Mutating a minibinder against a Lon protease-like protein

The starting design is a 63-residue helical minibinder that lays its first two helices against the C-terminal part of a Lon protease-like protein. All structures and mutation effects described here are computed, not measured.

Target sequence: MILPPGLGKPGEAFAVAPNENGKIGVYKLELQIATGNGKYEATGLSSNSAAKESVKTAINYFKANAKSISQSISTKESDYFLNFQDMYGIGLADGLTLSAFISLCSGALDKPLHEQTAIIGDMTIGGSINAVDNLADLLQVCLDAGAKKVLIPSASTSRLGSVPPEVLSKFQLSFYDDPIDAVQKALFFM

Starting binder sequence: MTKREIAEIFVRSFLNDTKGASPEIRKREFEKMKNTVKAALPGDFEDTEEITRLLQEIEKELQ

Backbone model:
Amino acid sequence: MILPPGLGKPGEAFAVAPNENGKIGVYKLELQIATGNGKYEATGLSSNSAAKESVKTAINYFKANAKSISQSISTKESDYFLNFQDMYGIGLADGLTLSAFISLCSGALDKPLHEQTAIIGDMTIGGSINAVDNLADLLQVCLDAGAKKVLIPSASTSRLGSVPPEVLSKFQLSFYDDPIDAVQKALFFM
Amino acid sequence: MTKREIAEIFVRSFLNDTKGASPEIRKREFEKMKNTVKAALPGDFEDTEEITRLLQEIEKELQ
Repeated sequence: MILPPGLGKPGEAFAVAPNENGKIGVYKLELQIATGNGKYEATGLSSNSAAKESVKTAINYFKANAKSISQSISTKESDYFLNFQDMYGIGLADGLTLSAFISLCSGALDKPLHEQTAIIGDMTIGGSINAVDNLADLLQVCLDAGAKKVLIPSASTSRLGSVPPEVLSKFQLSFYDDPIDAVQKALFFM
Repeated sequence: MTKREIAEIFVRSFLNDTKGASPEIRKREFEKMKNTVKAALPGDFEDTEEITRLLQEIEKELQ
């Protein structure tokens, strides 16, 4: 299973998203934090410029909104080192902004995501969450990867009827409205 | 899927997400879930009455 049983480390996150060709992949994010002076680095992005822009967006959103999550988060006195792994080797997704933001929050709060959690959906720089295309295929990849909890945009509710009930029954579904809500559902809510 | 079955997915998600949360957080999250259900299942009276009873039962348990 790509998402193994048990709690991962803080900053570890799994995103299920389409690559540039619309093929659905599983992407593992990992984070290391060290005392420092606010350096942010990302590795594992290859030369995918869209993925690089997504990560830059996530870092900027994190810096702008960290206090609304916790006053204890140090965006200026810690260095953040984020890594991406393309678990299926099919090419990176550009829809990794929300997942990177959740990874940064998880690491900064020293709180792992809930066990075997997969993230579907993405965010804009302004924090908007749009419905995902092809929810049924995304959930099937989550199932095959071993996800037990799946975060889904609330905007995707009209598409639930297209998903086979036997697939839906395999998950604990959590619906989120914005990136802060997604962090709550991933780290604090059960 | 029926409208009732879709509503039950949201109710189950709400109950799981807010397990152990404060009453204030549970009330806030319930209102968000209720609005999502209403938006996703636009109303004819025959379907909305069944779902309305389900939501009212849950609302009683929150207070």

On the binder's first helix, Ile9, Phe10 and Ser13 gather around target Phe175, with Phe10 also reaching target Thr157 and Leu160. Binder Asn16 and Asp17 continue along the same target strand, at Gln172 and Ser174, while the binder's N-terminal Met1 rests on target Leu168. On the second helix, Ile25 and Glu29 meet target Phe189, Lys32 faces target Asp177 and Asp181, and Thr36 touches target Thr157.

Each mutant is made from, and compared with, the reference, meaning the best design so far. All mutations are in the binder.

Mutant 1. Lys32 to Arg changes a second-helix residue that forms salt bridges with target Asp177 and Asp181. The predicted effect is positive, and this mutant becomes the reference. Arg32 keeps both bridges, adds one to target Asp178 and lies against Asp181. Elsewhere, binder Met1 gains target Gly161 and binder Ala40 gains target Thr157. The broad guanidinium group probably spans this cluster of carboxylates better than the single amine of lysine.

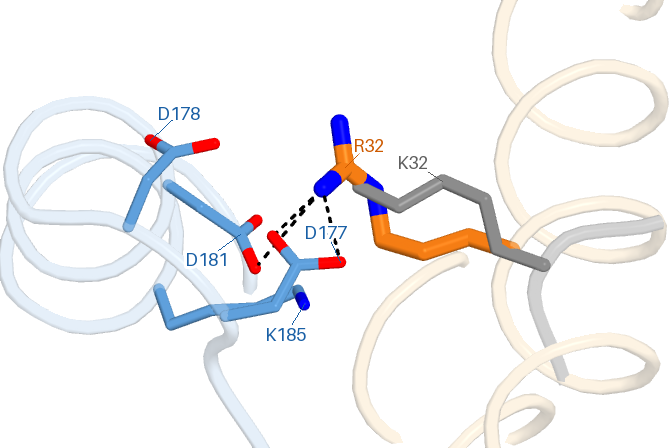
Lys32 to Arg beside target Asp177, Asp178, Asp181 and Lys185, with the old side chain in gray, the new one in orange and target residues in blue. Throughout, dashed lines are the polar contacts of just the one model drawn; the discussion ignores those that don't recur across predictions.

Mutant 2. Three mutations go in together: Met1 to Phe, Arg28 to Leu and Arg32 to Asn. In the reference, Met1 touches target Gly161 and Leu168, Arg28 grazes target Phe189, and Arg32 bridges the three aspartates. Predicted affinity decreases sharply, so none is kept. The binder can no longer be placed with confidence, leaving no new contacts to interpret. Losing the positive charge at the acidic cluster is a plausible cause, but it cannot be separated from the other two mutations.

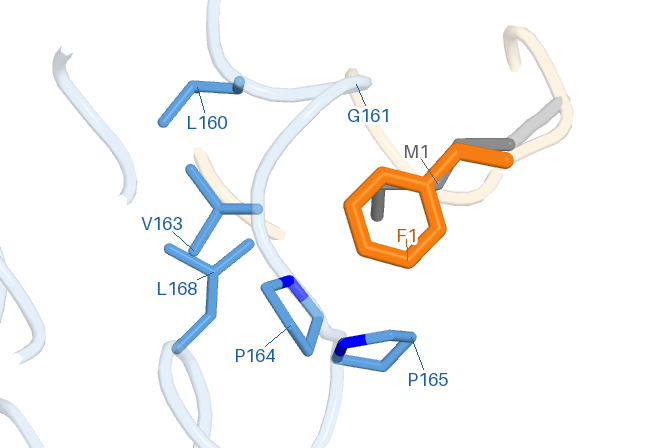
Met1 to Phe, with target Leu160, Gly161, Pro164, Pro165 and Leu168.

Mutant 3. Met1 to Glu on its own replaces the side chain lying on target Gly161 and Leu168. The calculation strongly disfavors it, and the reference stands. Glu1 finds no lasting contact, and binder Arg32 loses its bridge to target Asp178. A carboxylate is likely a poor partner for the nonpolar surface that methionine covers.

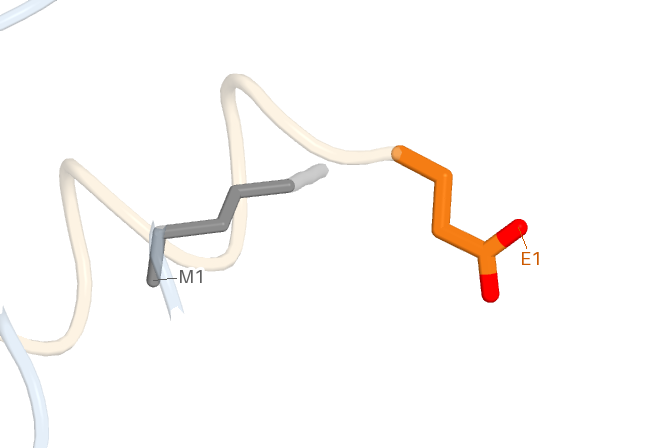
Met1 to Glu, with the old binder laid onto the new pose and no target residue near enough to draw.

Mutant 4. This mutant combines Ile9 to Phe, Phe10 to Val and Arg28 to Leu. Ile9 and Phe10 both contact target Leu160 and Phe175, Phe10 also meets target Thr157, and Arg28 sits at the edge of target Phe189. The predicted effect is strongly negative, and the mutations are dropped. Phe9 now touches target Leu168, Val10 retains only Phe175, and Leu28 has no stable partner. Binder Ile6 picks up Leu160, but binder Met1, Asn16 and Ala40 each lose a contact. Moving bulk from position 10 to position 9 may spoil the fit around Phe175, though no single mutation can be blamed.

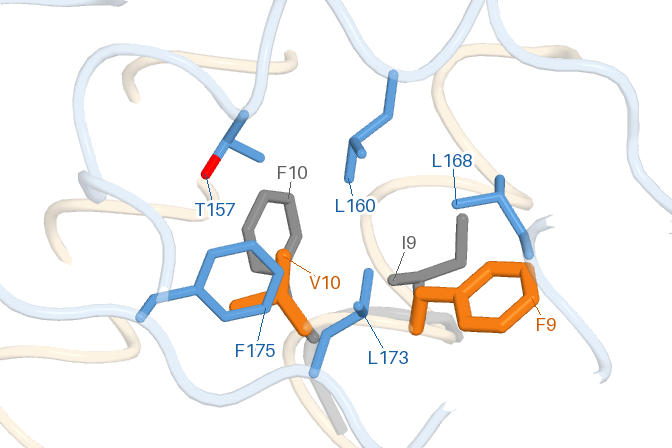
Ile9 to Phe and Phe10 to Val, with target Thr157, Leu160, Leu168, Leu173 and Phe175.

Mutant 5. Asp17 to Phe alters a first-helix residue that hydrogen-bonds to target Ser174 and lies against target Lys185 and Phe189. Predicted affinity falls steeply, and Asp17 stays. The ring settles on target Lys149, Gln172, Leu173 and Ser174, and the whole binder shifts. Its N-terminal end moves toward target Pro165 and Leu168, while binder Ile9 leaves target Phe175 and binder Phe10 leaves target Thr157. The aspartate's hydrogen bond probably helps hold the helix in register, a job that a phenyl ring cannot do.

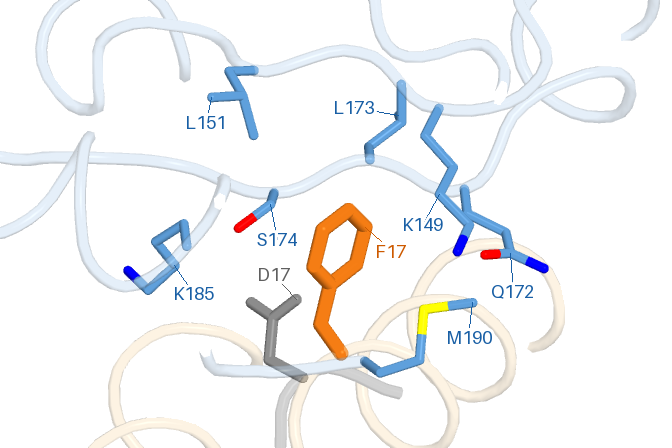
Asp17 to Phe, with target Lys149, Gln172, Leu173, Ser174 and Lys185.

Mutant 6. Ile9 to Glu acts on the first helix where it meets target Leu160 and Phe175. This is heavily disfavored by the calculation and is discarded. Glu9 only brushes target Leu173 and Phe175, and binder Phe10 and Met1 lose target Leu160 and Gly161, respectively. Binder Asp17 trades its contact with target Lys185 for a salt bridge to target Lys149. The likely problem is that a charged group, costly to bury, replaces a good hydrophobic fit.

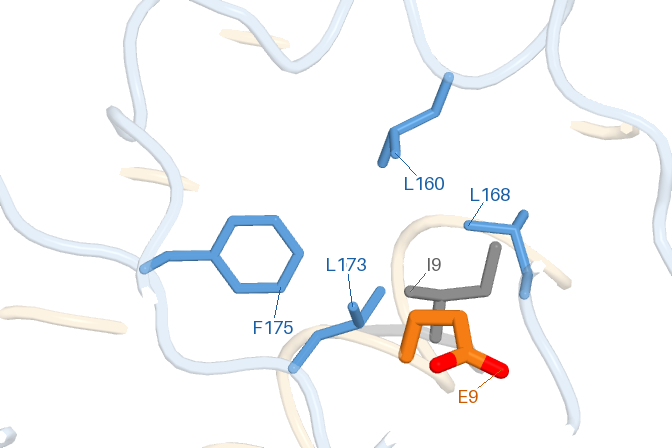
Ile9 to Glu, with target Leu160, Leu168, Leu173 and Phe175.

Mutant 7. Phe10 to His, Ser13 to Ala and Asn16 to Leu all fall along the first helix. Phe10 contacts target Thr157, Leu160 and Phe175; Ser13 touches Phe175 and hydrogen-bonds to the backbone of target Leu173; Asn16 lies on target Gln172. Predicted affinity increases, and all three enter the reference. His10 gives up Leu160 but stays against Thr157 and Phe175, adding a hydrogen bond to the threonine. Ala13 keeps Phe175 without the backbone bond, and Leu16 keeps Gln172. The new hydrogen bond may help, as may the strong helix preference of alanine and leucine, but the gain belongs to the set.

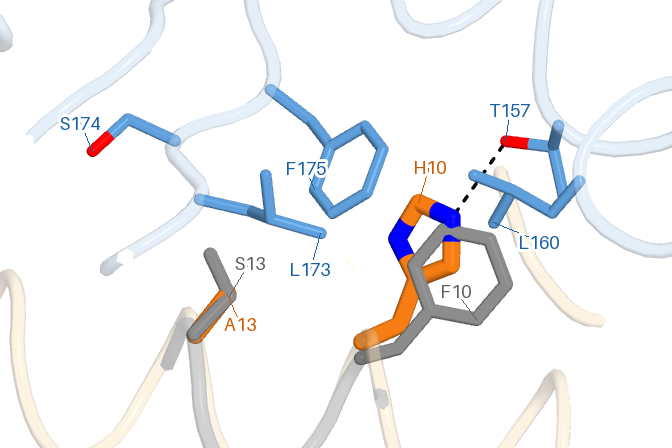
Phe10 to His and Ser13 to Ala, with target Thr157, Leu160, Leu173, Ser174 and Phe175.

Mutant 8. Here the mutations are Ile9 to Val, Asp17 to Ser and Ala40 to Asp. Ile9 sits on target Leu160 and Phe175, and Ala40 on target Thr157. Asp17 bonds to target Ser174, touches target Lys185 and makes a backbone hydrogen bond with target Met190. A large loss of affinity is predicted, so the reference is unchanged. The binder docks differently, with Val9 on Thr157 and Phe175 and Ser17 over by target Leu168 and Ser169. Asp40 now hydrogen-bonds to Ser174 and the Phe175 backbone and touches Lys185. It has effectively taken the place of Asp17, which suggests that this spot attracts a carboxylate, although the mutations are not tested separately.

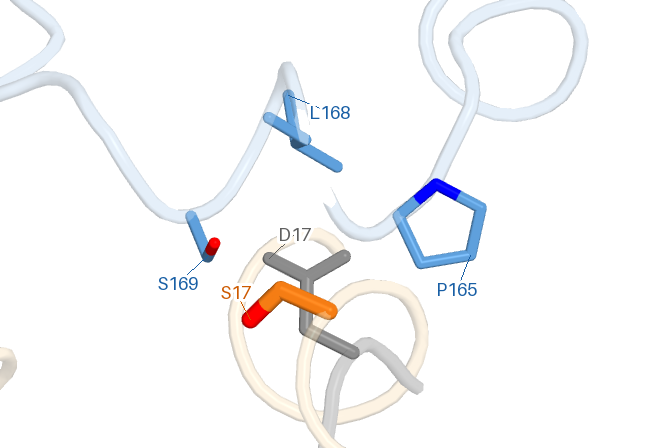
Asp17 to Ser, with the old binder laid onto the new pose and target Pro165, Leu168 and Ser169 drawn.

Mutant 9. Asp47 to Thr changes a loop residue that has no persistent contact with the target. The calculation favors it, and Thr47 is carried forward. The threonine also stays clear of the target, so the contacts do not explain the gain.

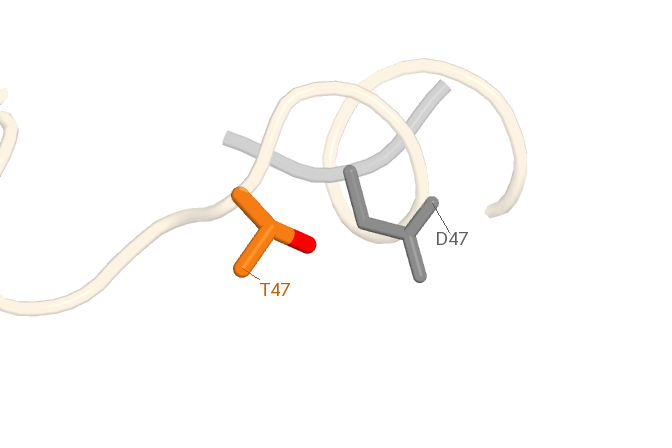
Asp47 to Thr, with no target residue near enough to draw.

Mutant 10. Lys19 to Leu, Arg28 to Glu and Arg32 to Glu are applied at once. Lys19 and Arg28 make only glancing contact with target Met190 and Phe189, respectively, while Arg32 pairs with target Asp177, Asp178 and Asp181. The predicted effect is severely negative, and all three are rejected. No reliable binding arrangement emerges. Repulsion between Glu32 and the aspartates is a likely contributor, consistent with mutant 2, but again position 32 does not change alone.

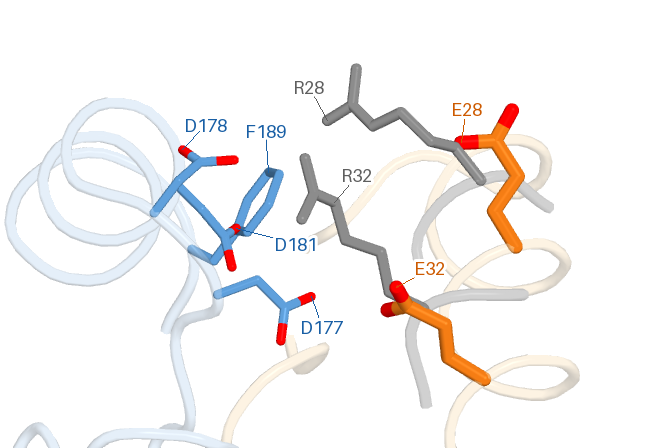
Arg32 to Glu and Arg28 to Glu, with target Asp177, Asp178, Asp181 and Phe189.

Mutant 11. This mutant carries Met1 to Trp, Ile9 to Val and Ala13 to Phe. Met1 currently lies on target Leu160 and Gly161, Ile9 on target Leu160 and Phe175, and Ala13 on Phe175. Predicted affinity decreases, and the reference holds. Trp1 extends to target Leu168 and Phe13 to target Gln172 and Leu173, but Val9 loses Phe175 and only skims Leu160. Binder Asp17 gains a hydrogen bond to Gln172 and loses target Lys185. The larger rings may fail to make up for thinner packing at position 9, or may themselves nudge the helix out of place.

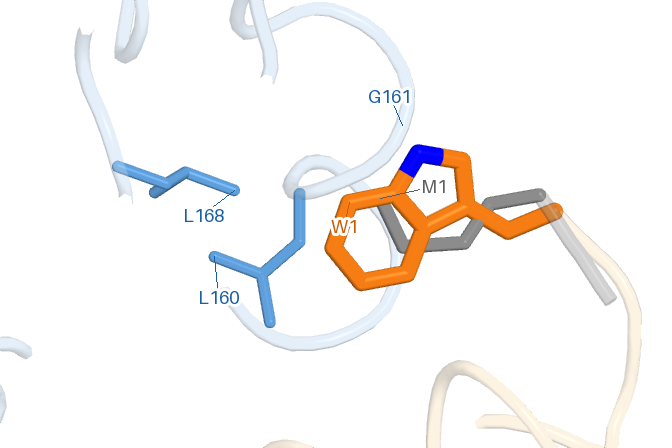
Met1 to Trp, with target Leu160, Gly161 and Leu168.

Mutant 12. Ile25 to Val shortens a second-helix side chain resting on target Phe189. The predicted effect is essentially neutral, and the reference keeps Ile25. Val25 still reaches the ring, so the extra carbon of isoleucine seems to matter little. Binder Arg32 now sits against target Asp177 but also near the like charge of target Lys185.

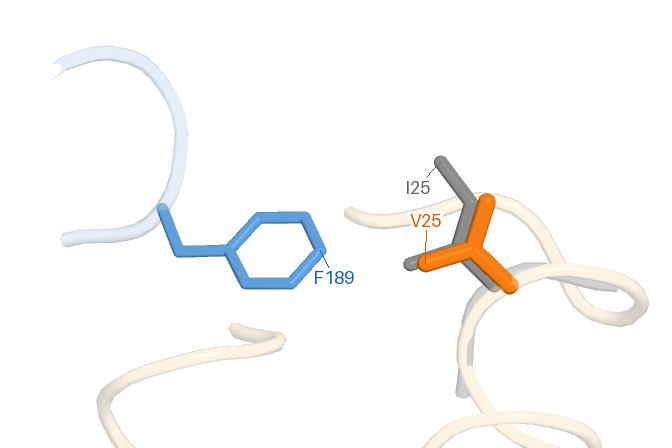
Ile25 to Val, with target Phe189.

Mutant 13. Glu29 to Gln comes with Phe30 to Lys and Glu46 to Asp. Glu29 forms a salt bridge with target Lys185, touches target Phe189 and lies near the like charge of target Asp181; the other two have no regular target contact. Predicted affinity is about unchanged, and the mutant is not adopted. Gln29 keeps Phe189 and hydrogen-bonds to both Asp181 and Lys185, while Lys30 and Asp46 remain off the interface. Giving up a salt bridge may be roughly balanced by relieving a repulsion and adding hydrogen bonds.

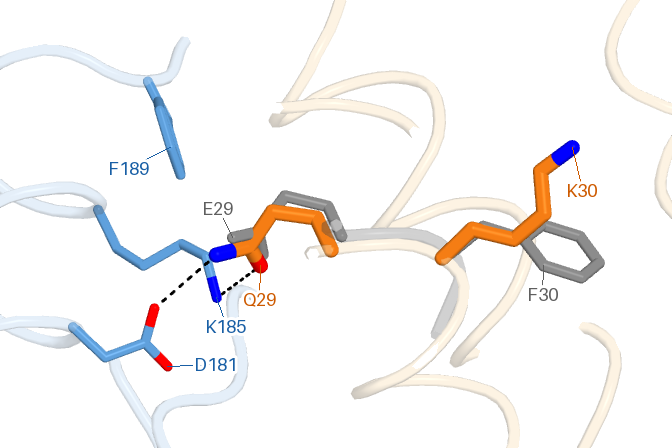
Glu29 to Gln and Phe30 to Lys, with target Asp181, Lys185 and Phe189.

Mutant 14. Glu8 to Lys reverses the charge of a first-helix residue that does not consistently touch the target. The predicted effect is negative, so Glu8 remains. Lys8 has no lasting contact either, but binder Met1 slides from target Leu160 and Gly161 to Leu168, binder Ile9 loses Leu160, and binder Arg32 settles against target Asp177. The effect appears indirect, perhaps through a small change in how the first helix sits.

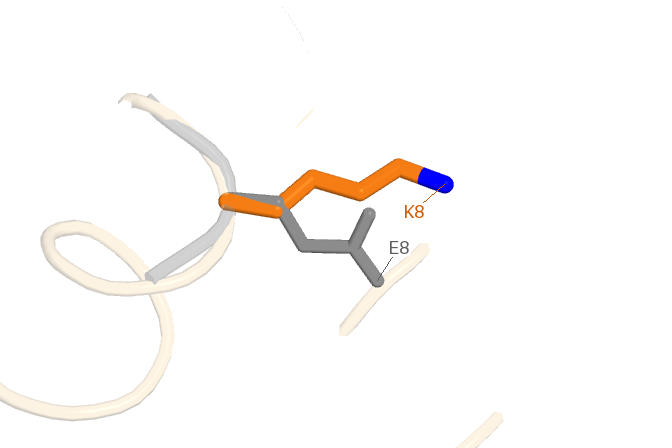
Glu8 to Lys, with no target residue near enough to draw.

Mutant 15. Gly43 to Pro changes a loop position with no stable target contact. The calculation disfavors it, and the glycine is retained. Pro43 also stays away from the target, so contacts offer no explanation. The rigid proline ring may forbid a backbone shape that glycine allows.

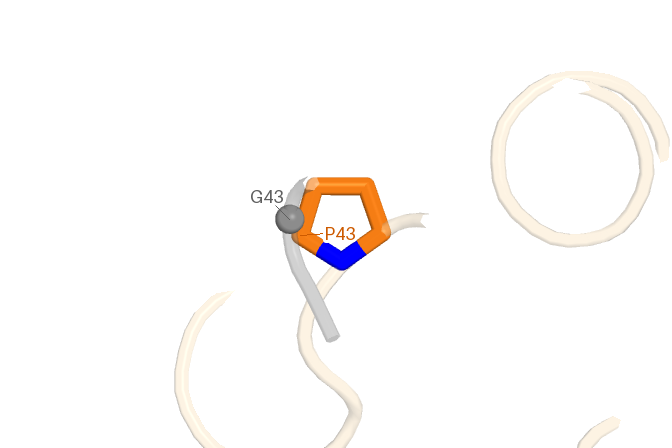
Gly43 to Pro, with no target residue near enough to draw.

The best design overall is mutant 9, which carries Lys32 to Arg, Phe10 to His, Ser13 to Ala, Asn16 to Leu and Asp47 to Thr. Its predicted affinity is far higher than that of the starting design, and its interface is modelled with confidence.

Final binder sequence: MTKREIAEIHVRAFLLDTKGASPEIRKREFERMKNTVKAALPGDFETTEEITRLLQEIEKELQ

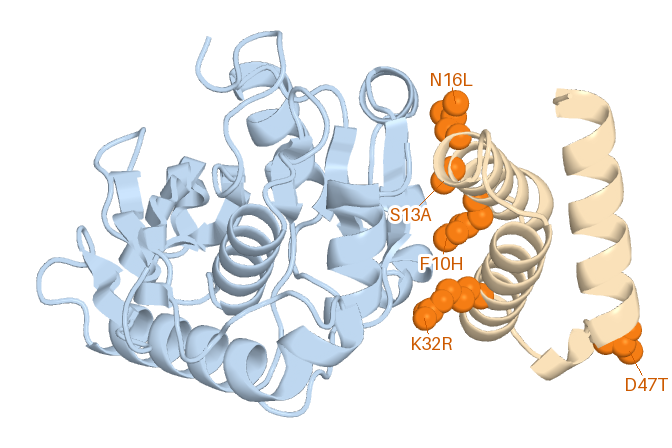
The whole final complex, with the target in pale blue, the binder in pale orange and the side chains that differ from the start as orange spheres.

Against this target, the predictions favor a binder that covers the hydrophobic patch at target Leu160 and Phe175 and meets the neighboring polar groups with matching partners. On the patch, binder Met1 and Ile9 supply nonpolar side chains, and no tested replacement of either gives a favored mutant. His10, Ala13 and Leu16 are favored as a set, offering a ring that hydrogen-bonds to target Thr157, a small side chain over Phe175 and a nonpolar one along target Gln172. Binder position 17 is best left as aspartate, bonded to target Ser174 near Lys185, and position 32 does best as arginine, spanning target Asp177, Asp178 and Asp181.

There is more latitude near target Phe189, where binder position 25 accepts isoleucine or valine and position 29 appears to accept glutamate or glutamine. Away from the interface, the predictions prefer Glu8, Gly43 and Thr47 to the alternatives tried. They argue against a negative charge at binder positions 1 or 9, a bulky aromatic at 17 and, with less certainty, any loss of the positive charge at 32.